User: Here are the sequences of an antibody Fv and its target, a protein containing the major tropism determinant N-terminal domain.

Target: MGPWKPITTEAALGVNTGAASNVSSSRYVRLFNTAAVGTEHLVTLEQSGGTDIGTFTLDGQQEAIIQKDPSDQLFAANAAVMAVGVAINSN

Starting design: VH: QVQLVQSGAEVKKPGASVKVSCKASGYTSTNYVIHWVRQAPGQGLEWMGWINFGDGDTNYAQKFQGRVTMTRDTSISTAYMELSRLRSDDTAVYYCARTRAWGDRDARNSMVYWGQGTLVTVSS VL: DIQMTQSPSSLSASVGDRVTITCRASQSIKDDLNWYQQKPGKAPKLLIYAADKLESGVPSRFSGSGSGTDFTLTISSLQPEDFATYYCQQDYSRQFTFGQGTKVEIK

This is the structural model for those sequences.
């Protein structure tokens, strides 16, 4: 993976569709589960209207950088999951 | 202890804009949401939108899309709601309301802390 | 938008009565339902969140139940300070909506 830079302010994800965020309309989002190793949280990606696209589990102290459409929105099982929009330089 | 203090009452003519401020105190984080809710005289509560104080993302009620702008200034812990092209039926008390800080494992949009309300009167 | 319909619109009750207020959503909202209390001239106060969770500092005579489309707020023994208007509100969708309110009056 090429270098990336944070382009938004990191914030906790909400826990349901009503609290979901498109993370400043970012195409790439870095997620980090601030919980201890072994504490897993499900992350849900939805279309802007609330239709689920997919889910994945993020363990404590684990990060992931995911791609989404700008309007797609995210929430997590717990606010321990922090999100930040990133730019990815693909040289 | 979180307290929300809103700007004072406003009287406006139709067609004007109003900007209401909502200042938080109590040395809180920025991981929370500020809602704006209004109540016309003798009527129920009407949700207008929210702003995520941490990242500035907004979510507006469809009824107000195109007329409402929500902003915040993290350096002074203040949220703003601006409503343009005012009509007489925009006369209402406007409340700001804040969620619990989302680092507490309950990152829902429940409106826990409320400002005192700001009366906006629109008359010719 | 998800419409929230409260029943009844108003009721009269005596101190000590058990009071129930219902709220029906036009589609399933799972458990994403809040209850607020509002007294005249005051801001609303959160009572119940996530359908059945009691907010800190709220007396235990208040309880919430339900999921999906049908929800209930119960006051087990009405007190003088409970005469107010009560609102349900869904936070399931990103277009949040309130019920029309239920006014609880002294008999």
């Amino acid at each position: 993976m090429g270098p990336w830079k944070p382009i938004t302010t990191e914030a906790a994800l909400g826990v349901n569709t009503g609290a979901a965020s498109n993370v400043s309309s970012s195409r790439y989002v870095r997620l980090f589960n601030t919980a201890a190793v072994g504490t897993e949280h499900l992350v849900t990606l939805e279309q802007s209207g609330g239709t689920d696209i997919g889910t994945f589990t993020l363990d404590g102290q684990q990060e992931a950088i995911i791609q989404k459409d700008p309007s797609d929105q995210l929430f997590a099982a717990n606010a321990a999951v922090m999100a930040v929009g990133v730019a990815i330089n693909s040289n | 202890q979180v307290q929300l203090v809103q700007s004072g009452a406003e009287v406006k003519k139709p067609g004007a804009s109003v900007k209401v401020s909502c200042k938080a105190s109590g040395y809180t984080s920025t991981n929370y949401v500020i809602h704006w809710v209004r109540q016309a005289p003798g009527q129920g509560l009407e949700w207008m939108g929210w702003i995520n104080f941490g990242d500035g993302d907004t979510n507006y009620a469809q009824k107000f899309q195109g007329r409402v702008t929500m902003t915040r200034d993290t350096s002074i812990s203040t949220a703003y709601m601006e409503l343009s092209r005012l009509r007489s039926d925009d006369t209402a008390v406007y409340y700001c309301a804040r969620t619990r800080a989302w680092g507490d494992r309950d990152a829902r949009n429940s409106m826990v802390y409320w400002g005192q309300g700001t009366l906006v009167t629109v008359s010719s | 938008d998800i419409q929230m319909t409260q029943s009844p619109s108003s009721l009269s009750a005596s101190v000590g009565d058990r009071v129930t207020i219902t709220c029906r959503a036009s589609q399933s909202i799972k458990d994403d339902l809040n209850w607020y209390q509002q007294k005249p001239g005051k801001a609303p106060k959160l009572l119940i969140y996530a359908a059945d969770k009691l907010e800190s500092g709220v007396p235990s005579r208040f309880s919430g139940s339900g999921s999906g489309t049908d929800f209930t707020l119960t006051i087990s023994s009405l007190q003088p300070e409970d005469f107010a208007t009560y609102y349900c509100q869904q936070d399931y969708s990103r277009q949040f909506t309130f019920g029309q309110g239920t006014k609880v009056e002294i008999k």

How does the antibody sit?

Model: Every structure and binding outcome here is a computational prediction, and none comes from an assay. Numbering runs sequentially along each chain, not by an antibody scheme.

The Fv mainly holds the target loop from A12 to S21. In CDR-H3, VH W102 packs on target A12, L13, G14 and A19, VH A107 makes a backbone hydrogen bond with V15, and VH N109 bonds to the G18 backbone. VH D57 bonds to target S21 and VL D32 to N16. From CDR-L3, VL Y92, R94 and F96 gather around target G18, with R94 also reaching A20 and Q73.

User: The first round combines VH W50F, VL Y92F and VL F96R. W50 grazes target G18 and A20, Y92 bonds backbone to backbone with G18, and F96 packs on G18. Is binding better afterward, or not?

Model: Not. It's predicted to be worse, with no reliable pose. All three mutations alter the surroundings of target G18, but their effects can't be separated.

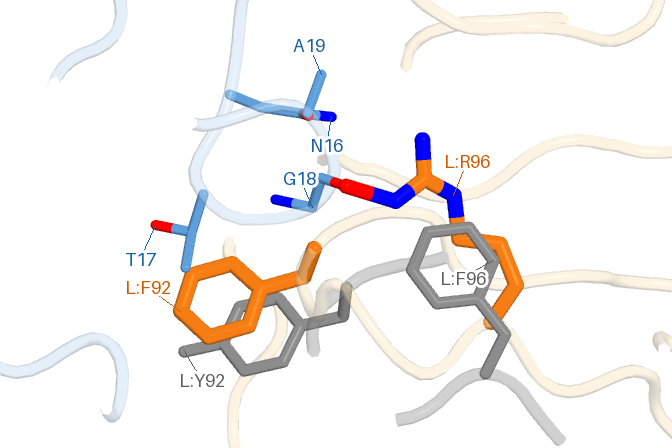
VL Y92F and F96R near target N16 to A19, with old side chains gray, new ones orange and target residues blue. The close-ups each come from a single predicted structure, whose polar contacts are dashed; the description keeps to bonds found in a majority of the models.

User: Take VL Y92S alone, replacing that same tyrosine whose backbone bonds to target G18. What's the binding verdict?

Model: Favorable: stronger predicted binding, so this becomes the parent, the design later mutations build on. S92 only brushes target T17 and G18. VL D91 gains a hydrogen bond to target N16, while VH W102 loses A12. A smaller side chain may let CDR-L3 settle differently, though the contacts don't fully explain the gain.

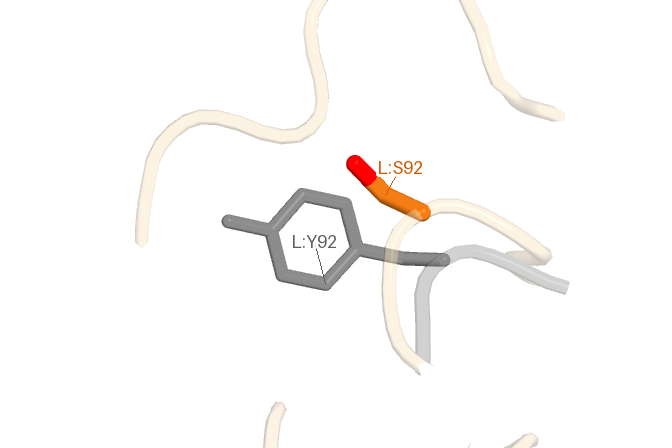
VL Y92S, with no target residue close enough to be drawn.

User: Next come VH D57G, VH R108N and VL R94Y. In the parent, D57 skims target N22, R108 packs on V15, and R94 bonds to the A20 backbone. True or false: together they would favor binding.

Model: False; they are predicted to disfavor it strongly, and no dependable pose emerges. Three charged side chains go at once, so none can be singled out.

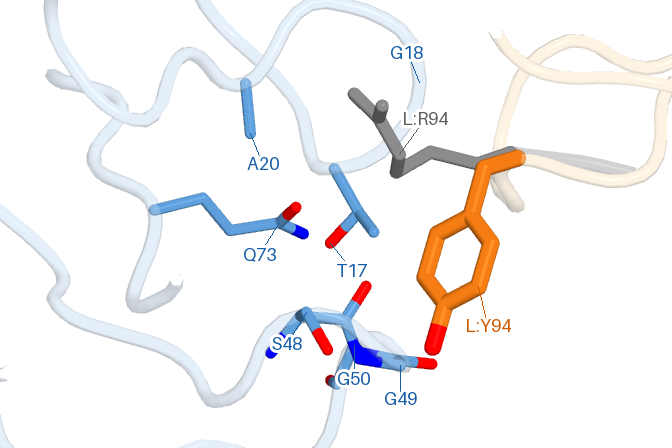
VL R94Y, laid onto the parent's pose, near target T17, G18, A20 and Q73.

User: Quick sanity check on VH W102Q, VH A107Y and VL R94W. W102 packs on target G14 and A19, A107 touches G14 and bonds to V15, and R94 bonds to A20. Gain, loss, or wash?

Model: A large predicted loss, again without a trustworthy pose. Two new aromatic rings might crowd the target loop, but losing the tryptophan could also matter.

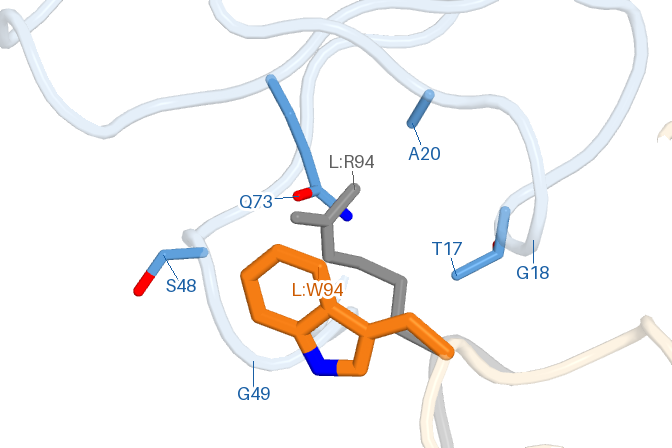
VL R94W, laid onto the parent's pose, near target T17, G18, A20 and Q73.

User: VH N31, in CDR-H1, lightly touches target A11 and A12. Is binding better after N31F, or not?

Model: Not. The prediction is worse. F31 does pack on target A11, so the contacts don't account for the drop. One small alanine may bury too little of the ring to help.

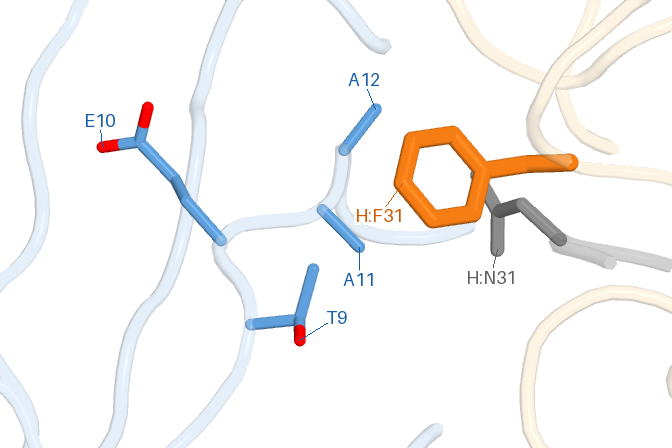
VH N31F beside target T9 to A12.

User: VL D32, in CDR-L1, packs against target N16 and hydrogen-bonds to it. What's the verdict on D32L?

Model: Unfavorable: much weaker predicted binding, and the pose becomes uncertain. Leucine is similar in size to aspartate but its side chain cannot hydrogen-bond, which suggests that target N16 needs a polar partner.

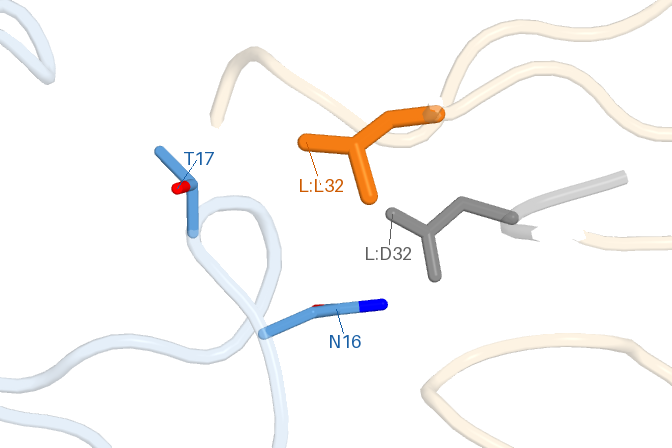
VL D32L beside target N16 and T17.

User: VH R108 rests on target V15. True or false: R108I would favor binding relative to the parent.

Model: False; it is expected to disfavor binding sharply, with no convincing pose. Isoleucine looks a natural match for valine, so that contact doesn't explain it. Arginine's length or charge may help shape CDR-H3.

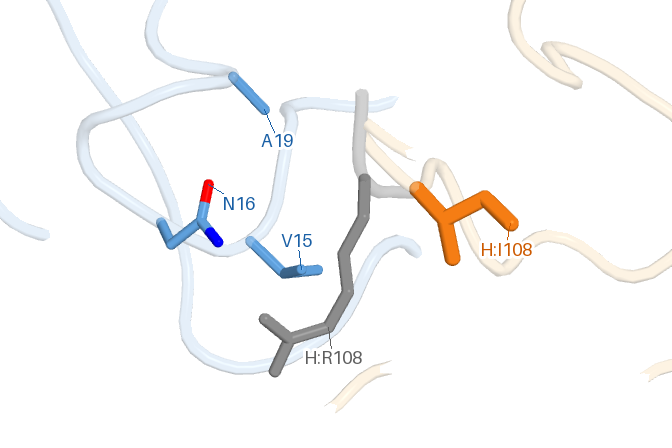
VH R108I near target V15, N16 and A19.

User: Now VH D55F, VH W102R and VL S93G. D55 just reaches target S24, W102 packs on G14 and A19, and S93 grazes T17 and G18. Gain, loss, or wash?

Model: A large predicted gain, and all three carry forward. F55 packs on target A11, S21, V23 and A83, and its backbone bonds to S24. R102 and G93 make only glancing contacts. VH W50 now bonds to the target G18 backbone, and VH D57 bonds to and packs on S21. VH R108 leaves V15, and VL D91 loses its N16 bond.

A ring covering a largely nonpolar patch is the most plausible cause, but no variant isolates it.

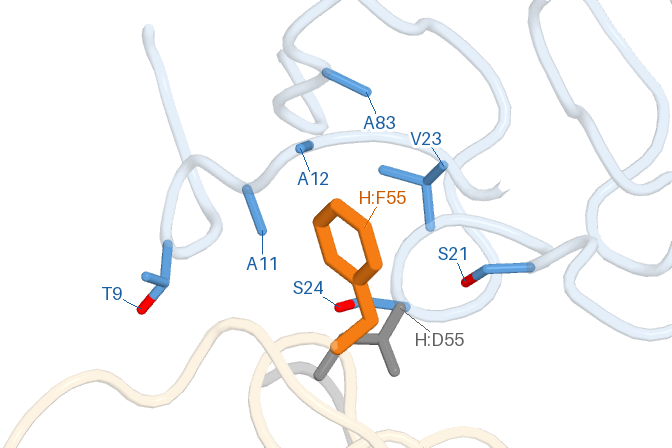
VH D55F, with the old binder laid onto the new pose, near target A11, S21, V23, S24 and A83.

User: VH A107 packs on target G14 and A79 and pairs its backbone with V15. Is binding better after A107W, or not?

Model: Not. It's modelled as worse. W107 packs on target L13, G14, A19 and A79, and VH R108 regains V15, but the backbone bond disappears. The bulky ring probably holds the two main chains apart.

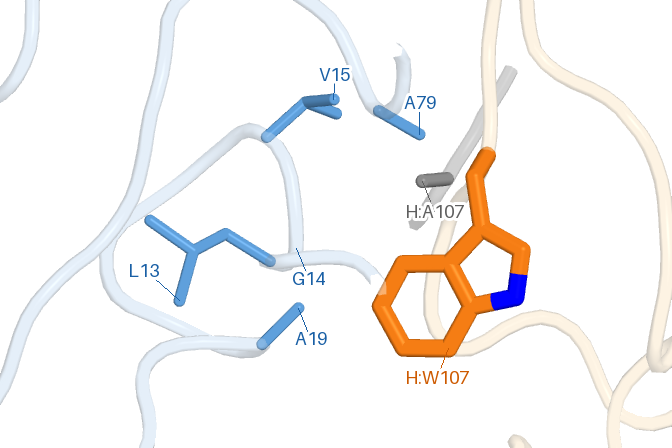
VH A107W among target L13, G14, V15, A19 and A79.

User: VL D91 now only brushes target N16 and G18. What's the verdict on D91Y?

Model: Unfavorable: far weaker predicted binding. Y91 hardly touches target N16, and the damage shows up elsewhere. The backbone bonds from VH A107 to target V15 and VL S92 to G18 are lost, as is VL R94's packing on G49. Tyrosine seems to unseat the loop, so a lightly contacting position may still have little spare room.

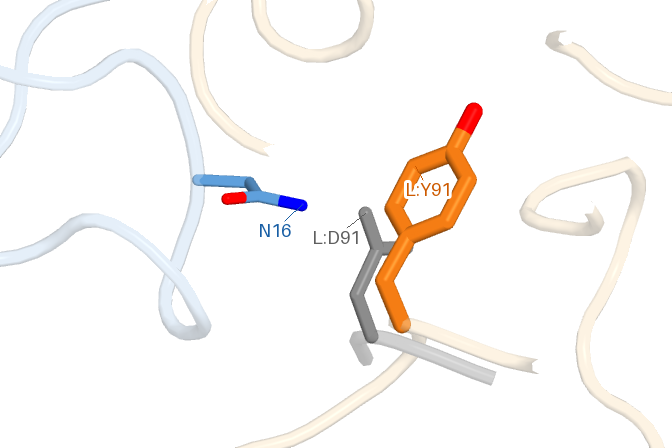
VL D91Y beside target N16.

User: VL R94 bonds to target Q73 and the T17 and A20 backbones, and packs on T17, G49 and Q73. True or false: R94M would favor binding.

Model: False; predicted binding is essentially unaffected, and the parent stays. M94 keeps the packing without any of the hydrogen bonds. A long, flexible side chain may be what counts, since exposed hydrogen bonds often gain little over bonds to water.

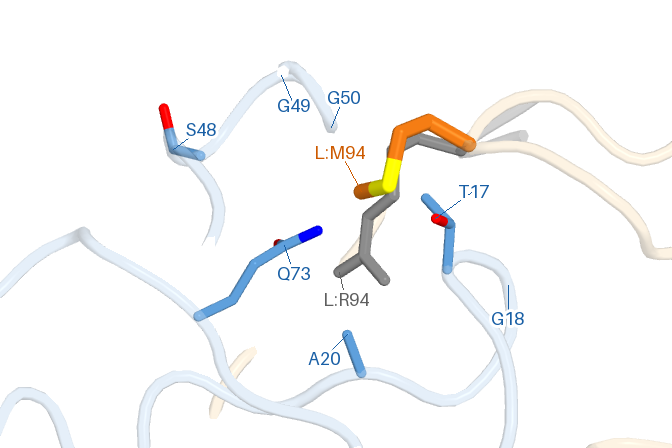
VL R94M near target T17, A20, G49 and Q73.

User: Quick check on VH G103Q, where the glycine skims target A79: gain, loss, or wash?

Model: A predicted wash, so G103 stays. Q103 merely grazes target M82 instead. The position appears to lie at the rim, with room for a side chain but little to grip.

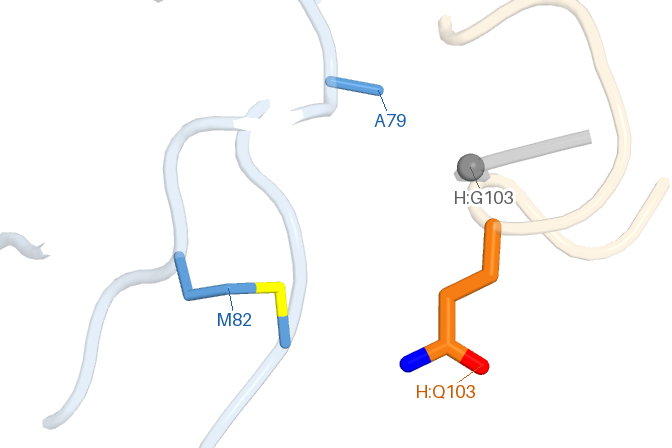
VH G103Q near target A79 and M82.

User: VL F96 packs on target G18. Is binding better after F96Y, or not?

Model: Better, yes, in the prediction, and Y96 joins the parent. It keeps the packing and adds a hydrogen bond to the target G18 backbone, although VL R94 slips off G49. Glycine leaves its backbone accessible, which likely suits a ring tipped with a hydroxyl.

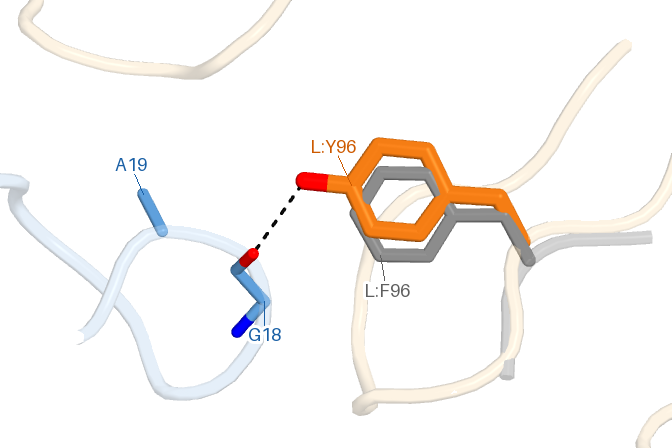
VL F96Y beside target G18 and A19.

User: VL G93 lightly touches target T17 and G18. What's the verdict on G93N?

Model: Indifferent: no real change in computed binding, so G93 remains. N93 makes the same faint contacts. VH A107 and R108 gain packing on target V15, without evident benefit. Glycine apparently isn't essential here.

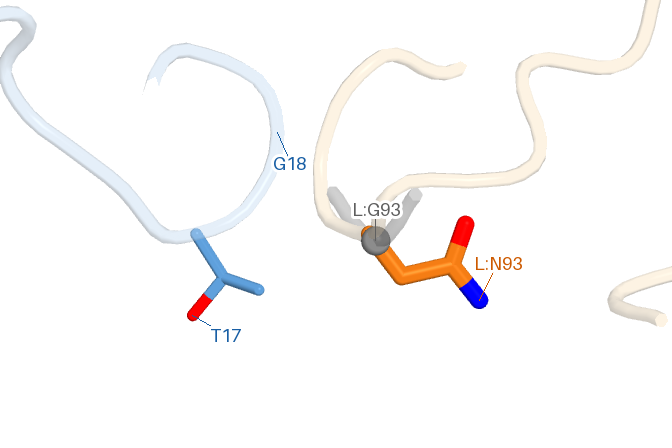
VL G93N beside target T17 and G18.

User: VL Y96 both packs on target G18 and bonds to its backbone. True or false: Y96W would favor binding.

Model: False; it is predicted to disfavor binding heavily. W96 still packs on target G18 but loses the hydrogen bond, and VH A107 loses its backbone bond to V15. Phenylalanine lacked the hydroxyl too, so the size of this drop suggests that the larger ring also displaces the loop.

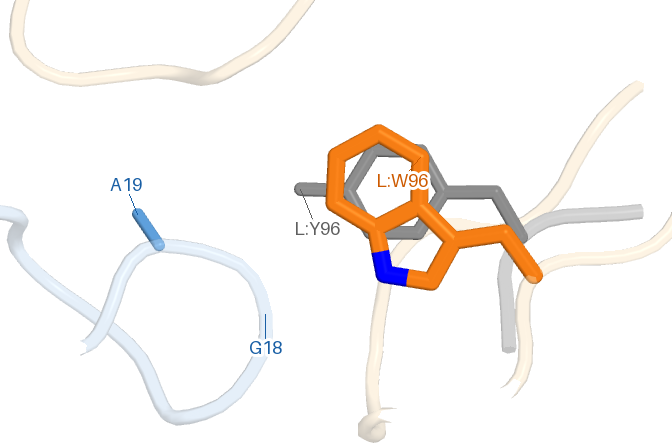
VL Y96W beside target G18 and A19.

User: VH D57 packs on target S21 and N22, bonding to S21 and the N22 backbone. Quick check on D57N: gain, loss, or wash?

Model: A large predicted loss. N57 keeps the S21 bond and N22 packing, but loses the S21 packing and the N22 backbone bond. Aspartate accepts hydrogen bonds through two oxygens, whereas asparagine swaps one for a donor and drops the charge. This site probably needs the full carboxylate.

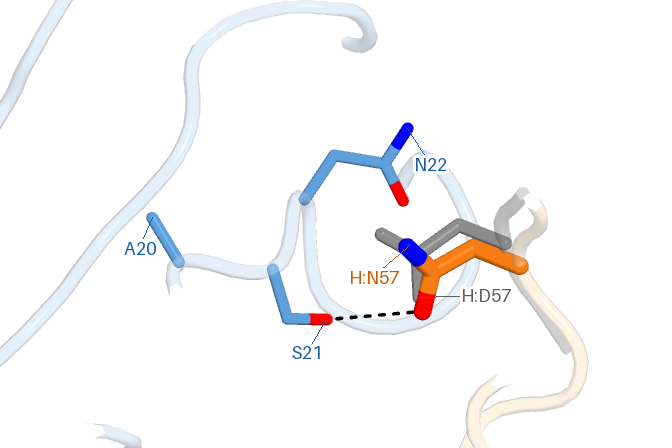
VH D57N beside target A20, S21 and N22.

User: VH F55 packs on target A11, S21, V23 and A83, with its backbone bonded to S24. Is binding better after F55Y, or not?

Model: Not better; about unchanged in the model, so F55 stays. Y55 keeps the S24 bond, trades packing on target A83 for T9, and adds bonds to the A11 and A83 backbones. These may only repay the cost of stripping water from the hydroxyl.

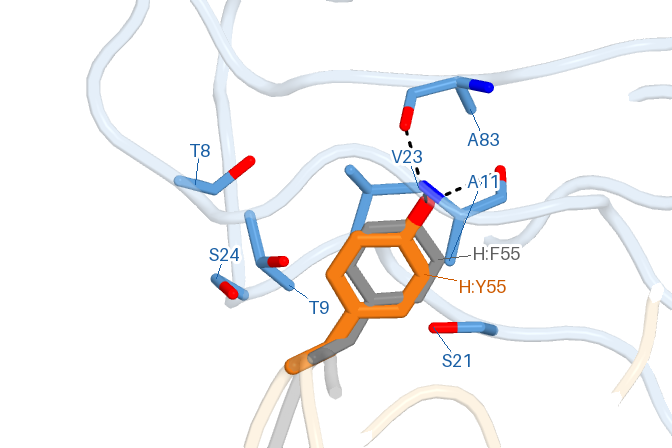
VH F55Y among target T9, A11, S21, V23, S24 and A83.

User: Its neighbor VH G54 just grazes target T9. What's the verdict on G54H?

Model: Favorable: stronger predicted binding, and the mutation is kept. H54 bonds to both the side chain and backbone of target T9, and packs on T9 and A11. VH A107 gains packing on V15 and VL R94 regains G49, while VH F55 loses S21. A polar ring seems to suit this edge, offering packing and hydrogen bonds where glycine had no side chain.

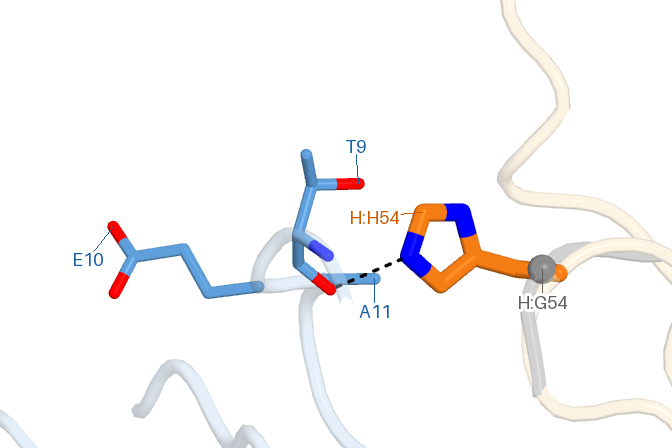
VH G54H beside target T9, E10 and A11.

User: Which design comes out best overall?

Model: The one carrying VH G54H, D55F and W102R with VL Y92S, S93G and F96Y. It is predicted to bind far better than the start, with a confidently modelled interface.

Final design: VH: QVQLVQSGAEVKKPGASVKVSCKASGYTSTNYVIHWVRQAPGQGLEWMGWINFHFGDTNYAQKFQGRVTMTRDTSISTAYMELSRLRSDDTAVYYCARTRARGDRDARNSMVYWGQGTLVTVSS VL: DIQMTQSPSSLSASVGDRVTITCRASQSIKDDLNWYQQKPGKAPKLLIYAADKLESGVPSRFSGSGSGTDFTLTISSLQPEDFATYYCQQDSGRQYTFGQGTKVEIK

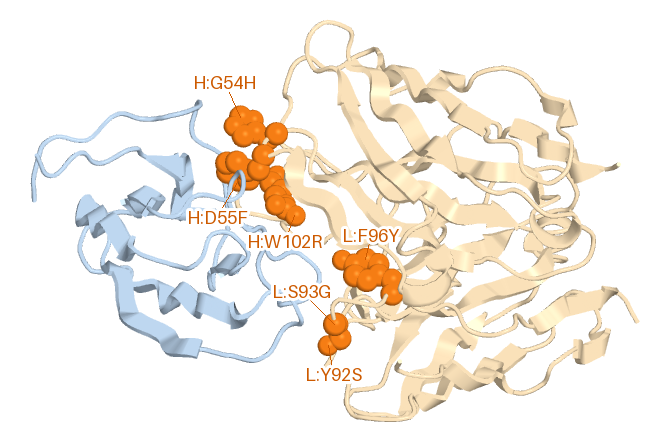
The whole final complex, with the target pale blue, the binder pale orange and side chains that differ from the start as orange spheres.

User: So what does this target want from a binder?

Model: The predictions favor a close fit along the backbone of its V15 to G18 loop. That means a small alanine at VH 107 against target V15, serine over tyrosine at VL 92, and tyrosine at VL 96, which joins VH W50 and N109 in bonding to target G18.

They also favor aspartate at VL 32 for target N16 and at VH 57 for S21 and N22. CDR-H2 extends the grip with phenylalanine or tyrosine at VH 55, over target A11 and V23, and histidine at VH 54, against T9. Arginine or methionine serves at VL 94, while VL 93 and VH 103 tolerate the polar replacements tried.

They argue against replacing either aspartate, putting isoleucine at VH 108 or phenylalanine at VH 31, and adding bulk at VH 107, VL 91 or VL 96. Each of those three bulky mutations costs the backbone bond to target V15 and weakens predicted binding.